Minibinder designs against a Bacillales tartrate dehydratase

The target is tartrate dehydratase from Bacillales, possibly a single domain of it.

Target sequence: MVFNTNTSEKYLPRNKYDFSRVNHLKSMNRSELSFLLPGLMEWIQDMNWPIATEVAELLLTFPNEIVPLVKDVLDTNDDVWKYWCLECLVKRFPVEFQMQLKDDLVRLVENPTTGEKLEELDQIARETLLFL

Starting binder: GLSAREKLILKMPKEPIENIEELSPENKRSYHRFLLSRLEDLENFEANDLENEEQREVIEEKKEIIREQLRIVEKYMKEDEEEEKRKQ

A model of the two together, with the target as the first chain:
């Protein structure tokens, strides 16, 4: 499968109410879905979006592929997006994948930015680290 | 004061989906799961975190909107189930 912009337009949600596209994604095979995961990560920027919970559940079935995508989000300035990635994905990962994020979680505890502190990312990171 | 999570949950818009009946049966189930998740979040606000009666009133208003949406989507989900039974 060749992934491109036209392929993304066929399969990614078009808006925050696009349940039909999200439900179709659930029927796709894993190799097809893996190319769409970076685009799907954007749909959990706000868990108040109606489709966001279903997208998060789908992302959770790909923990190995999602770890590097979470690291990418942690490199942005969108602290709310970081919060939802930690709360809805990382906190719910099997331990072996949480361990792959251990240094990132330690950084959030020990050296959060002002915005990360405001969204209490140090607290959720500390909670996750307690069980590692 | 309100936690960061509570502040994010309170940013939820009050505007419901207007065309619930027009959703497919599968999409109604997806919306139903979303509504249940949001209601649970609002029900879990800690009383000690609330700073005033206005915040309490906003939370209760959001809960009531979600409960009405749940009533509507559940009505149509039951109609979907009855229609499927008639076809069998």
């Amino acid at each position: 499968m060749v992934f491109n912009t036209n392929t993304s337009e066929k399969y990614l949600p078009r808006n925050k109410y696009d349940f039909s596209r999200v439900n179709h994604l659930k029927s796709m095979n894993r190799s097809e879905l893996s190319f769409l995961l970076p685009g799907l990560m954007e749909w959990i920027q706000d868990m108040n979006w109606p489709i966001a919970t279903e997208v998060a559940e789908l992302l959770l079935t790909f923990p190995n592929e999602i770890v590097p995508l979470v690291k990418d989000v942690l490199d942005t300035n969108d602290d709310v997006w970081k919060y939802w990635c930690l709360e809805c994905l990382v906190k719910r990962f099997p331990v072996e994948f949480q361990m792959q994020l251990k240094d990132d979680l330690v950084r959030l505890v020990e050296n959060p930015t002002t915005g990360e502190k405001l969204e209490e990312l140090d607290q959720i990171a500390r909670e996750t680290l307690l069980f590692l | 004061g309100l936690s960061a999570r509570e502040k994010l949950i309170l940013k939820m818009p009050k505007e419901p989906i207007e065309n619930i009946e027009e959703l497919s049966p599968e999409n109604k189930r997806s919306y139903h799961r979303f509504l249940l998740s949001r209601l649970e979040d609002l029900e879990n606000f800690e009383a000690n975190d609330l700073e005033n009666e206005e915040q309490r009133e906003v939370i209760e208003e959001k809960k009531e909107i979600i409960r009405e949406q749940l009533r509507i989507v559940e009505k149509y989900m039951k109609e979907d189930e009855e229609e499927e039974k008639r076809k069998q």

All structures and changes in binding here come from prediction, not measurement.

Design 1. Tyrosine goes in place of Arg33 and valine in place of Phe34, both in the binder's second helix. Arg33 forms a salt bridge with target Glu54, and Phe34 rests on target Asn48, Trp49 and Pro50. This variant is predicted to bind far more weakly than the parent, the best design so far. No reliable pose emerges, perhaps because a charge pair and an aromatic contact go together.

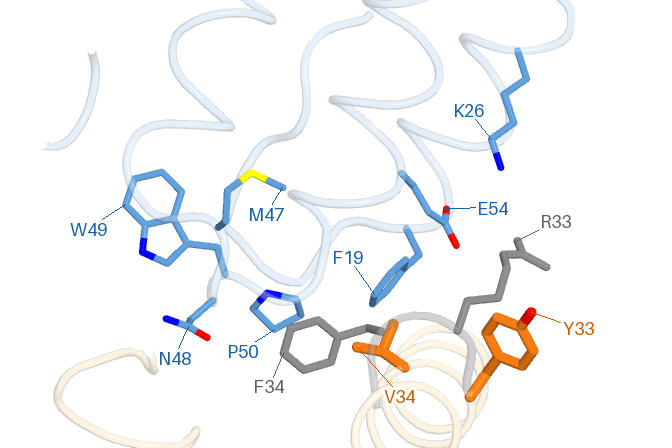
Valine at 34 and tyrosine at 33 near target Trp49, Pro50 and Glu54, with old side chains gray, new ones orange and target residues blue. In every panel, a dashed line is a polar contact in that particular model; the text counts only contacts that most of the models share.

Design 2. The second helix takes glycine in place of Ser30 and phenylalanine in place of Tyr31. Both old residues touch target Phe19, and Ser30 also meets target Glu54 and hydrogen-bonds to Asn23. The prediction is a large improvement, making this the parent. The binder shifts: Gly30 only grazes Phe19, Phe31 lies against target Tyr17 and Pro50, and binder Leu8 gains target Met47. Less bulk may let the helix settle, though neither mutation is tested alone.

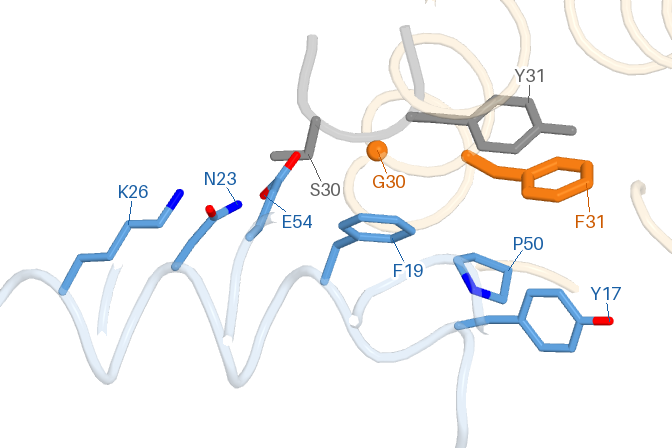
Glycine at 30 and phenylalanine at 31 near target Tyr17, Phe19 and Pro50.

Design 3. This design has phenylalanine in place of Asn27, glycine in place of Phe31 and isoleucine in place of Phe34. Asn27, also in the second helix, hydrogen-bonds to the target backbone at Tyr17, Phe19 and Ser20, while the two rings flank target Pro50. With these mutations, the binder is expected to grip far more loosely. It has no dependable pose, plausibly because polar and aromatic anchors are both gone.

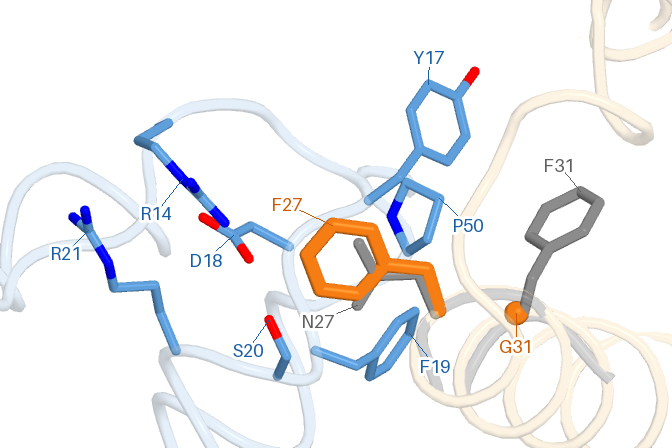
Phenylalanine at 27 and glycine at 31, laid onto the parent's pose, near target Tyr17, Ser20 and Pro50.

Design 4. Alanine goes in place of Asn27, which bonds to the target backbone, and isoleucine in place of Phe34, which touches target Asn48 and Pro50. Predicted binding is much weaker than the parent's. In a shifted pose, Ala27 touches target Tyr17 and Ile34 moves to target Phe19. Alanine's side chain cannot hydrogen-bond, which probably contributes.

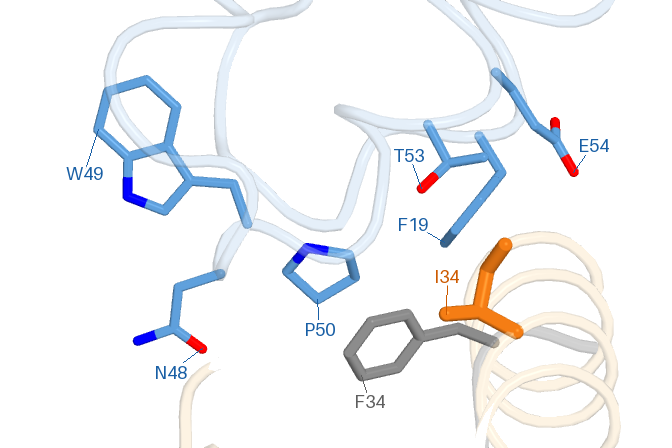
Isoleucine at 34 near target Phe19, Asn48 and Pro50.

Design 5. The mutations are phenylalanine in place of Met12, a loop residue that brushes target Asn48, and lysine in place of the backbone-bonding Asn27. The computed result is a severe regression. No trustworthy pose is found; lysine may be too long for asparagine's site.

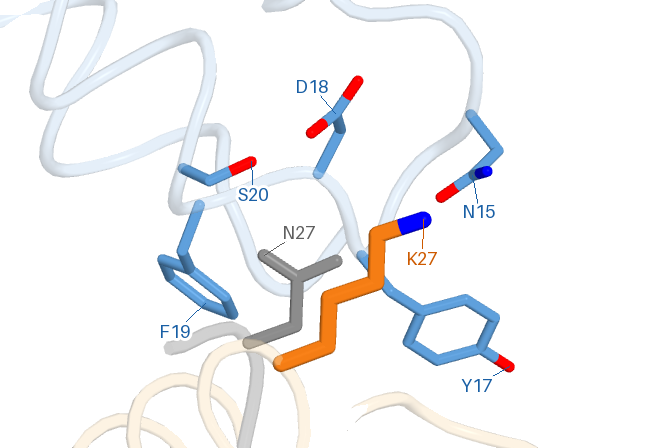
Lysine at 27 near target Tyr17, Asp18 and Ser20.

Design 6. Arginine goes in place of Ser3, which has no steady contact from the first helix, and lysine in place of Ile17, a loop residue against target Tyr17. So changed, the binder is predicted to grip more tightly, and it becomes the parent. Arg3 hydrogen-bonds to target Gln123, and Lys17 keeps the tyrosine contact. Binder Lys7 gains a salt bridge to target Glu119, and Gly1 a backbone hydrogen bond to target Glu87. Positive charge probably suits this acidic patch.

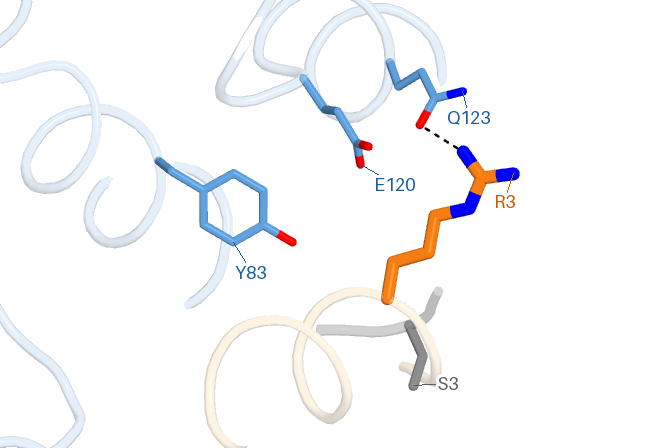
Arginine at 3 near target Tyr83, Glu120 and Gln123.

Design 7. The second helix takes methionine in place of Asp41 and aspartate in place of Asn44, and the third takes asparagine in place of Gln69. None of the old residues steadily touches the target. The variant binds more tightly in the prediction and is carried forward. The new residues make no steady contact either, so they do not directly explain the gain. Elsewhere, binder Arg3 meets target Glu120 and Ala4 meets target Tyr83, while Phe34 leaves target Asn48.

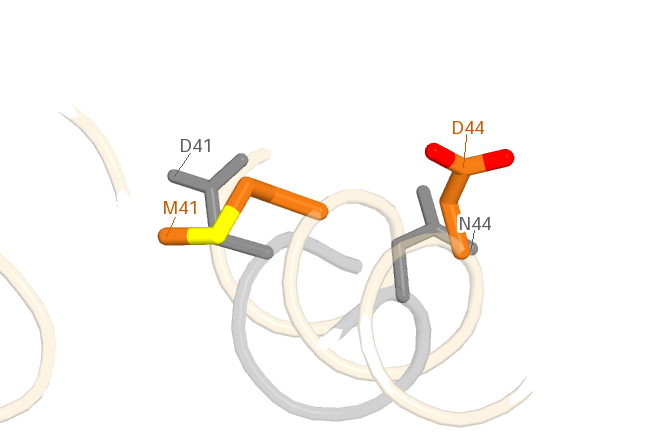
Methionine at 41 and aspartate at 44, with no target residue close enough to draw.

Design 8. Arginine goes in place of Lys17, which lies on target Tyr17, and glutamate in place of Asn27, which bonds to the same target loop. The prediction is a regression from the parent. Arg17 adds a hydrogen bond to the tyrosine, but Glu27 loses the backbone bonds and sits near target Asp18, where like charges probably repel.

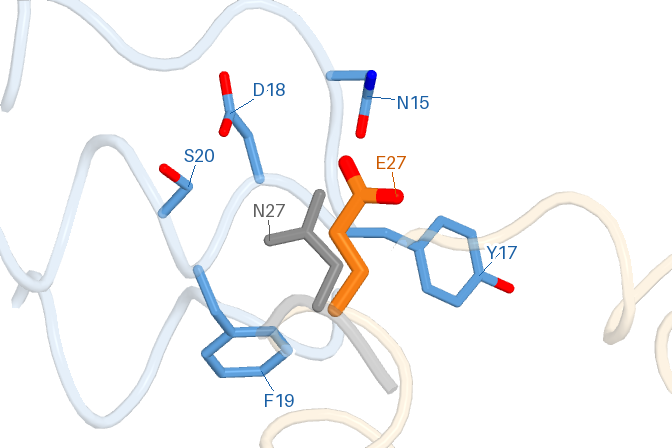
Glutamate at 27 near target Tyr17, Asp18 and Ser20.

Design 9. This design has histidine in place of Phe31, which contacts target Tyr17 and Pro50, and tyrosine in place of Arg33, the partner of target Glu54. Once these are made, the modelled grip is far looser. The pose shifts, His31 keeps only Tyr17, and Tyr33 finds no lasting partner. The smaller, more polar ring and the missing salt bridge could both matter.

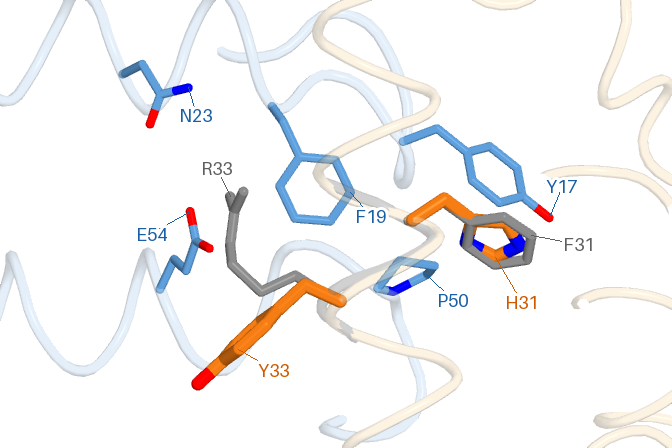
Histidine at 31 and tyrosine at 33 near target Tyr17, Pro50 and Glu54.

Design 10. Threonine goes in place of Leu8 and leucine in place of Arg33. From the first helix, Leu8 nestles against target Met47 and Trp84, while Arg33 pairs with target Glu54. The variant is predicted to bind much more weakly. Thr8 retains a backbone hydrogen bond to target Asn48 but loses both hydrophobic contacts, and Leu33 cannot form the salt bridge. Either loss may be costly.

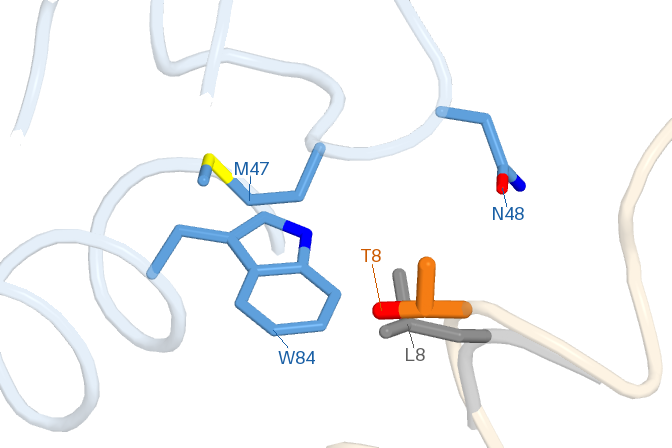
Threonine at 8 near target Met47, Asn48 and Trp84.

Design 11. The mutations are tyrosine in place of Gly30, which skims target Phe19, and leucine in place of Phe34, which rests on target Pro50. The computed outcome is a large regression. The binder adopts a different pose in which neither new residue holds a contact, suggesting that the original arrangement lacks room at 30 or needs the ring at 34.

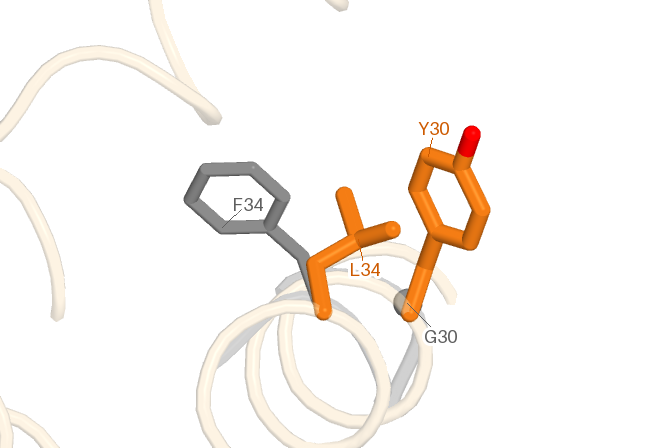
Leucine at 34 and tyrosine at 30, with the old binder laid onto the new pose and no target residue close enough to draw.

Design 12. Phenylalanine goes in place of Lys17, which touches target Tyr17, and glutamate in place of Gln55, a third-helix residue without steady contact. With both, the binder is expected to grip more loosely. Phe17 reaches target Pro50 as well as Tyr17, and Glu55 stays clear, so the contacts do not account for the decline.

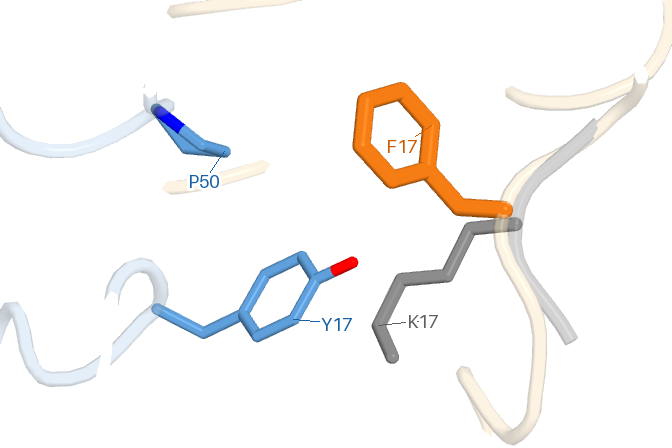
Phenylalanine at 17 near target Tyr17 and Pro50.

Design 13. This design has serine in place of the backbone-bonding Asn27 and tyrosine in place of Phe31, which lies on target Tyr17 and Pro50. Variant and parent are predicted to bind about equally, and the parent stays. Ser27 preserves the backbone bonds and adds a bond to target Ser20, while Tyr31 keeps both ring contacts. A short polar side chain apparently suffices at 27.

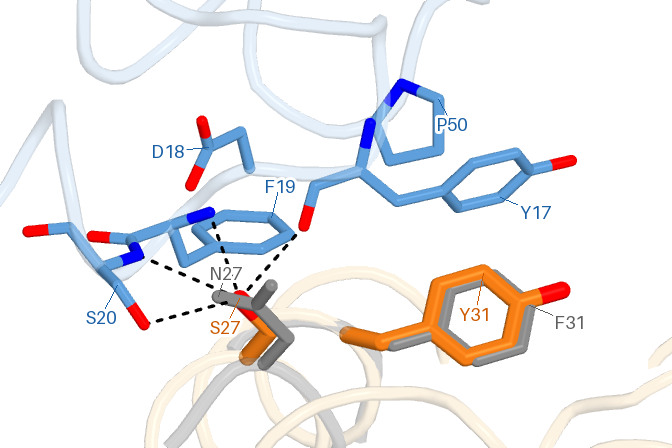
Serine at 27 and tyrosine at 31 near target Tyr17, Ser20 and Pro50.

Design 14. Aspartate goes in place of Glu26, glutamine in place of Asn27 and asparagine in place of Arg33. On the target, Glu26 touches Ser20 and hydrogen-bonds to Asn23, Asn27 holds the loop backbone, and Arg33 pairs with Glu54. The prediction is a step down. Asp26 and Asn33 lose contact, and Gln27 merely touches target Tyr17. These polar contacts seem to depend on side-chain length.

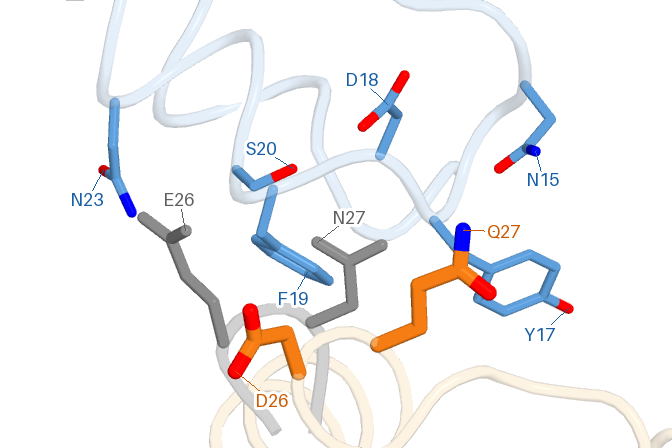
Glutamine at 27 and aspartate at 26 near target Tyr17, Ser20 and Asn23.

Design 15. The mutations are serine in place of Arg3, now salt-bridged to target Glu120, and tyrosine in place of Phe31, on target Tyr17 and Pro50. Once they are in, the predicted grip is far looser. Tyr31 keeps its contacts, but Ser3 hardly reaches the target, and binder Gly1 and Ala4 lose target Glu87. Since design 13 tolerates Tyr31, losing arginine is the likelier cause.

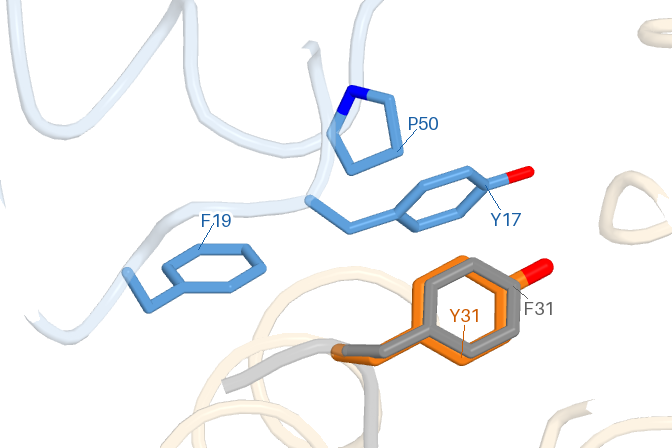
Tyrosine at 31 near target Tyr17, Phe19 and Pro50.

Design 16. Alanine goes in place of Leu8, which contacts target Met47 and Trp84, and phenylalanine in place of Leu23, a loop residue on target Tyr17. Computed binding is far weaker than the parent's. Phe23 keeps its contact, whereas Ala8 has only the backbone bond to target Asn48, and binder Lys7 loses target Tyr83. Alanine is probably too small here.

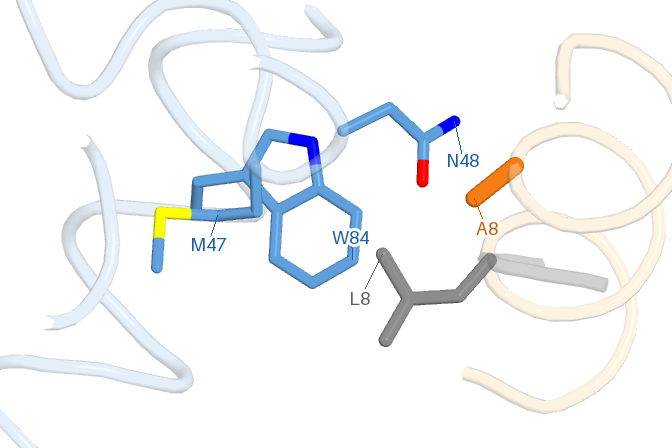
Alanine at 8 near target Met47, Asn48 and Trp84.

Design 17. This design has alanine in place of Gly1, asparagine in place of Leu8 and tyrosine in place of Phe31. On the target, Gly1 bonds to Glu87, Leu8 touches Met47 and Trp84, and Phe31 touches Tyr17 and Pro50. The prediction is a steep regression. Tyr31 holds its contacts, but Ala1 disengages, Asn8 loses Met47, and binder Lys7 loses target Tyr83 and Trp84. A polar side chain likely fits position 8 poorly.

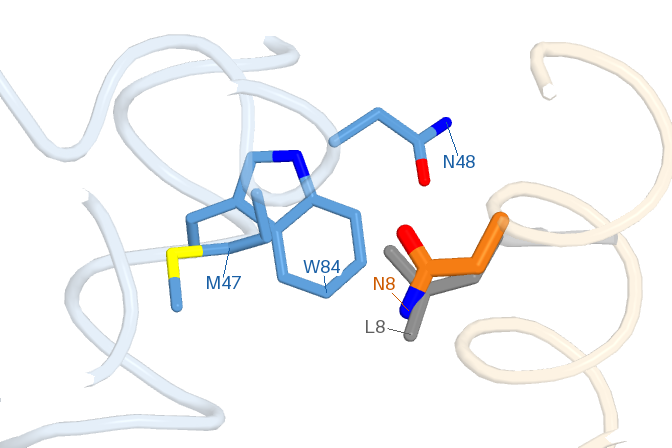
Asparagine at 8 near target Met47, Asn48 and Trp84.

Design 18. Isoleucine goes in place of Met12, glutamine in place of Arg33 and histidine in place of Arg38. On the target, Met12 brushes Asn48, Arg33 pairs with Glu54, and Arg38 bonds from the second helix to the Met47 backbone. So mutated, the binder is expected to grip much more loosely. Ile12 and Gln33 lack steady contacts, and His38 only grazes Asn48. Both arginines' reach and charge are probably missed.

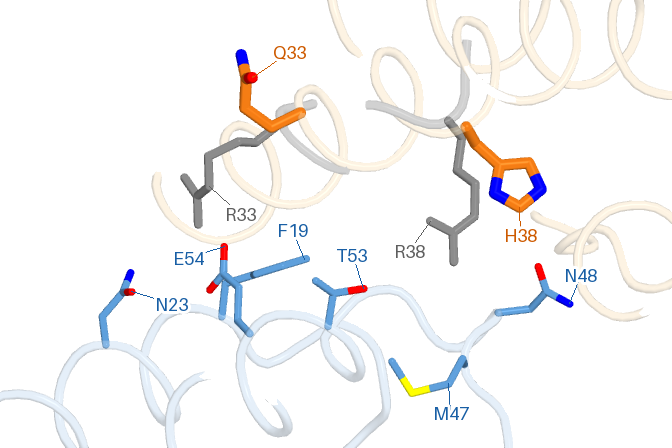
Histidine at 38 and glutamine at 33 near target Met47, Asn48 and Glu54.

The best overall is design 7, which combines its own mutations with those of designs 2 and 6. It has a confidently modelled interface and is predicted to bind far better than the starting binder.

Final binder: GLRAREKLILKMPKEPKENIEELSPENKRGFHRFLLSRLEMLEDFEANDLENEEQREVIEEKKEIIRENLRIVEKYMKEDEEEEKRKQ

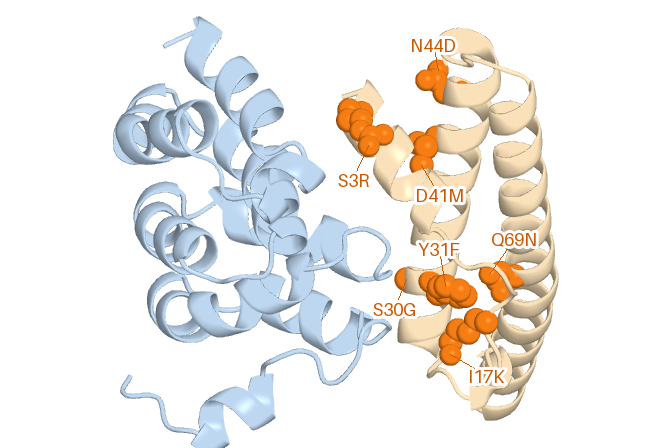
The final complex, with the target pale blue, the binder pale orange and side chains that differ from the start as orange spheres.

Every design changes several residues, so preferences at single positions are inferences. On the binder's first helix, the predictions favor positive side chains at 3 and 7, facing target Glu120 and Glu119, and leucine at 8 against target Met47 and Trp84. On the second helix, they favor asparagine or serine at 27 to bond with the target's Tyr17–Ser20 backbone, glycine at 30, and phenylalanine or tyrosine at 31 and phenylalanine at 34 around target Pro50. Long polar side chains complete the interface: Glu26 reaches target Asn23, Arg33 target Glu54, and Arg38 the target Met47 backbone. The predictions argue against small or polar residues at 8, long, charged or nonpolar ones at 27, bulk at 30, aliphatic replacements at 34, and removing the charge at 3 or 33.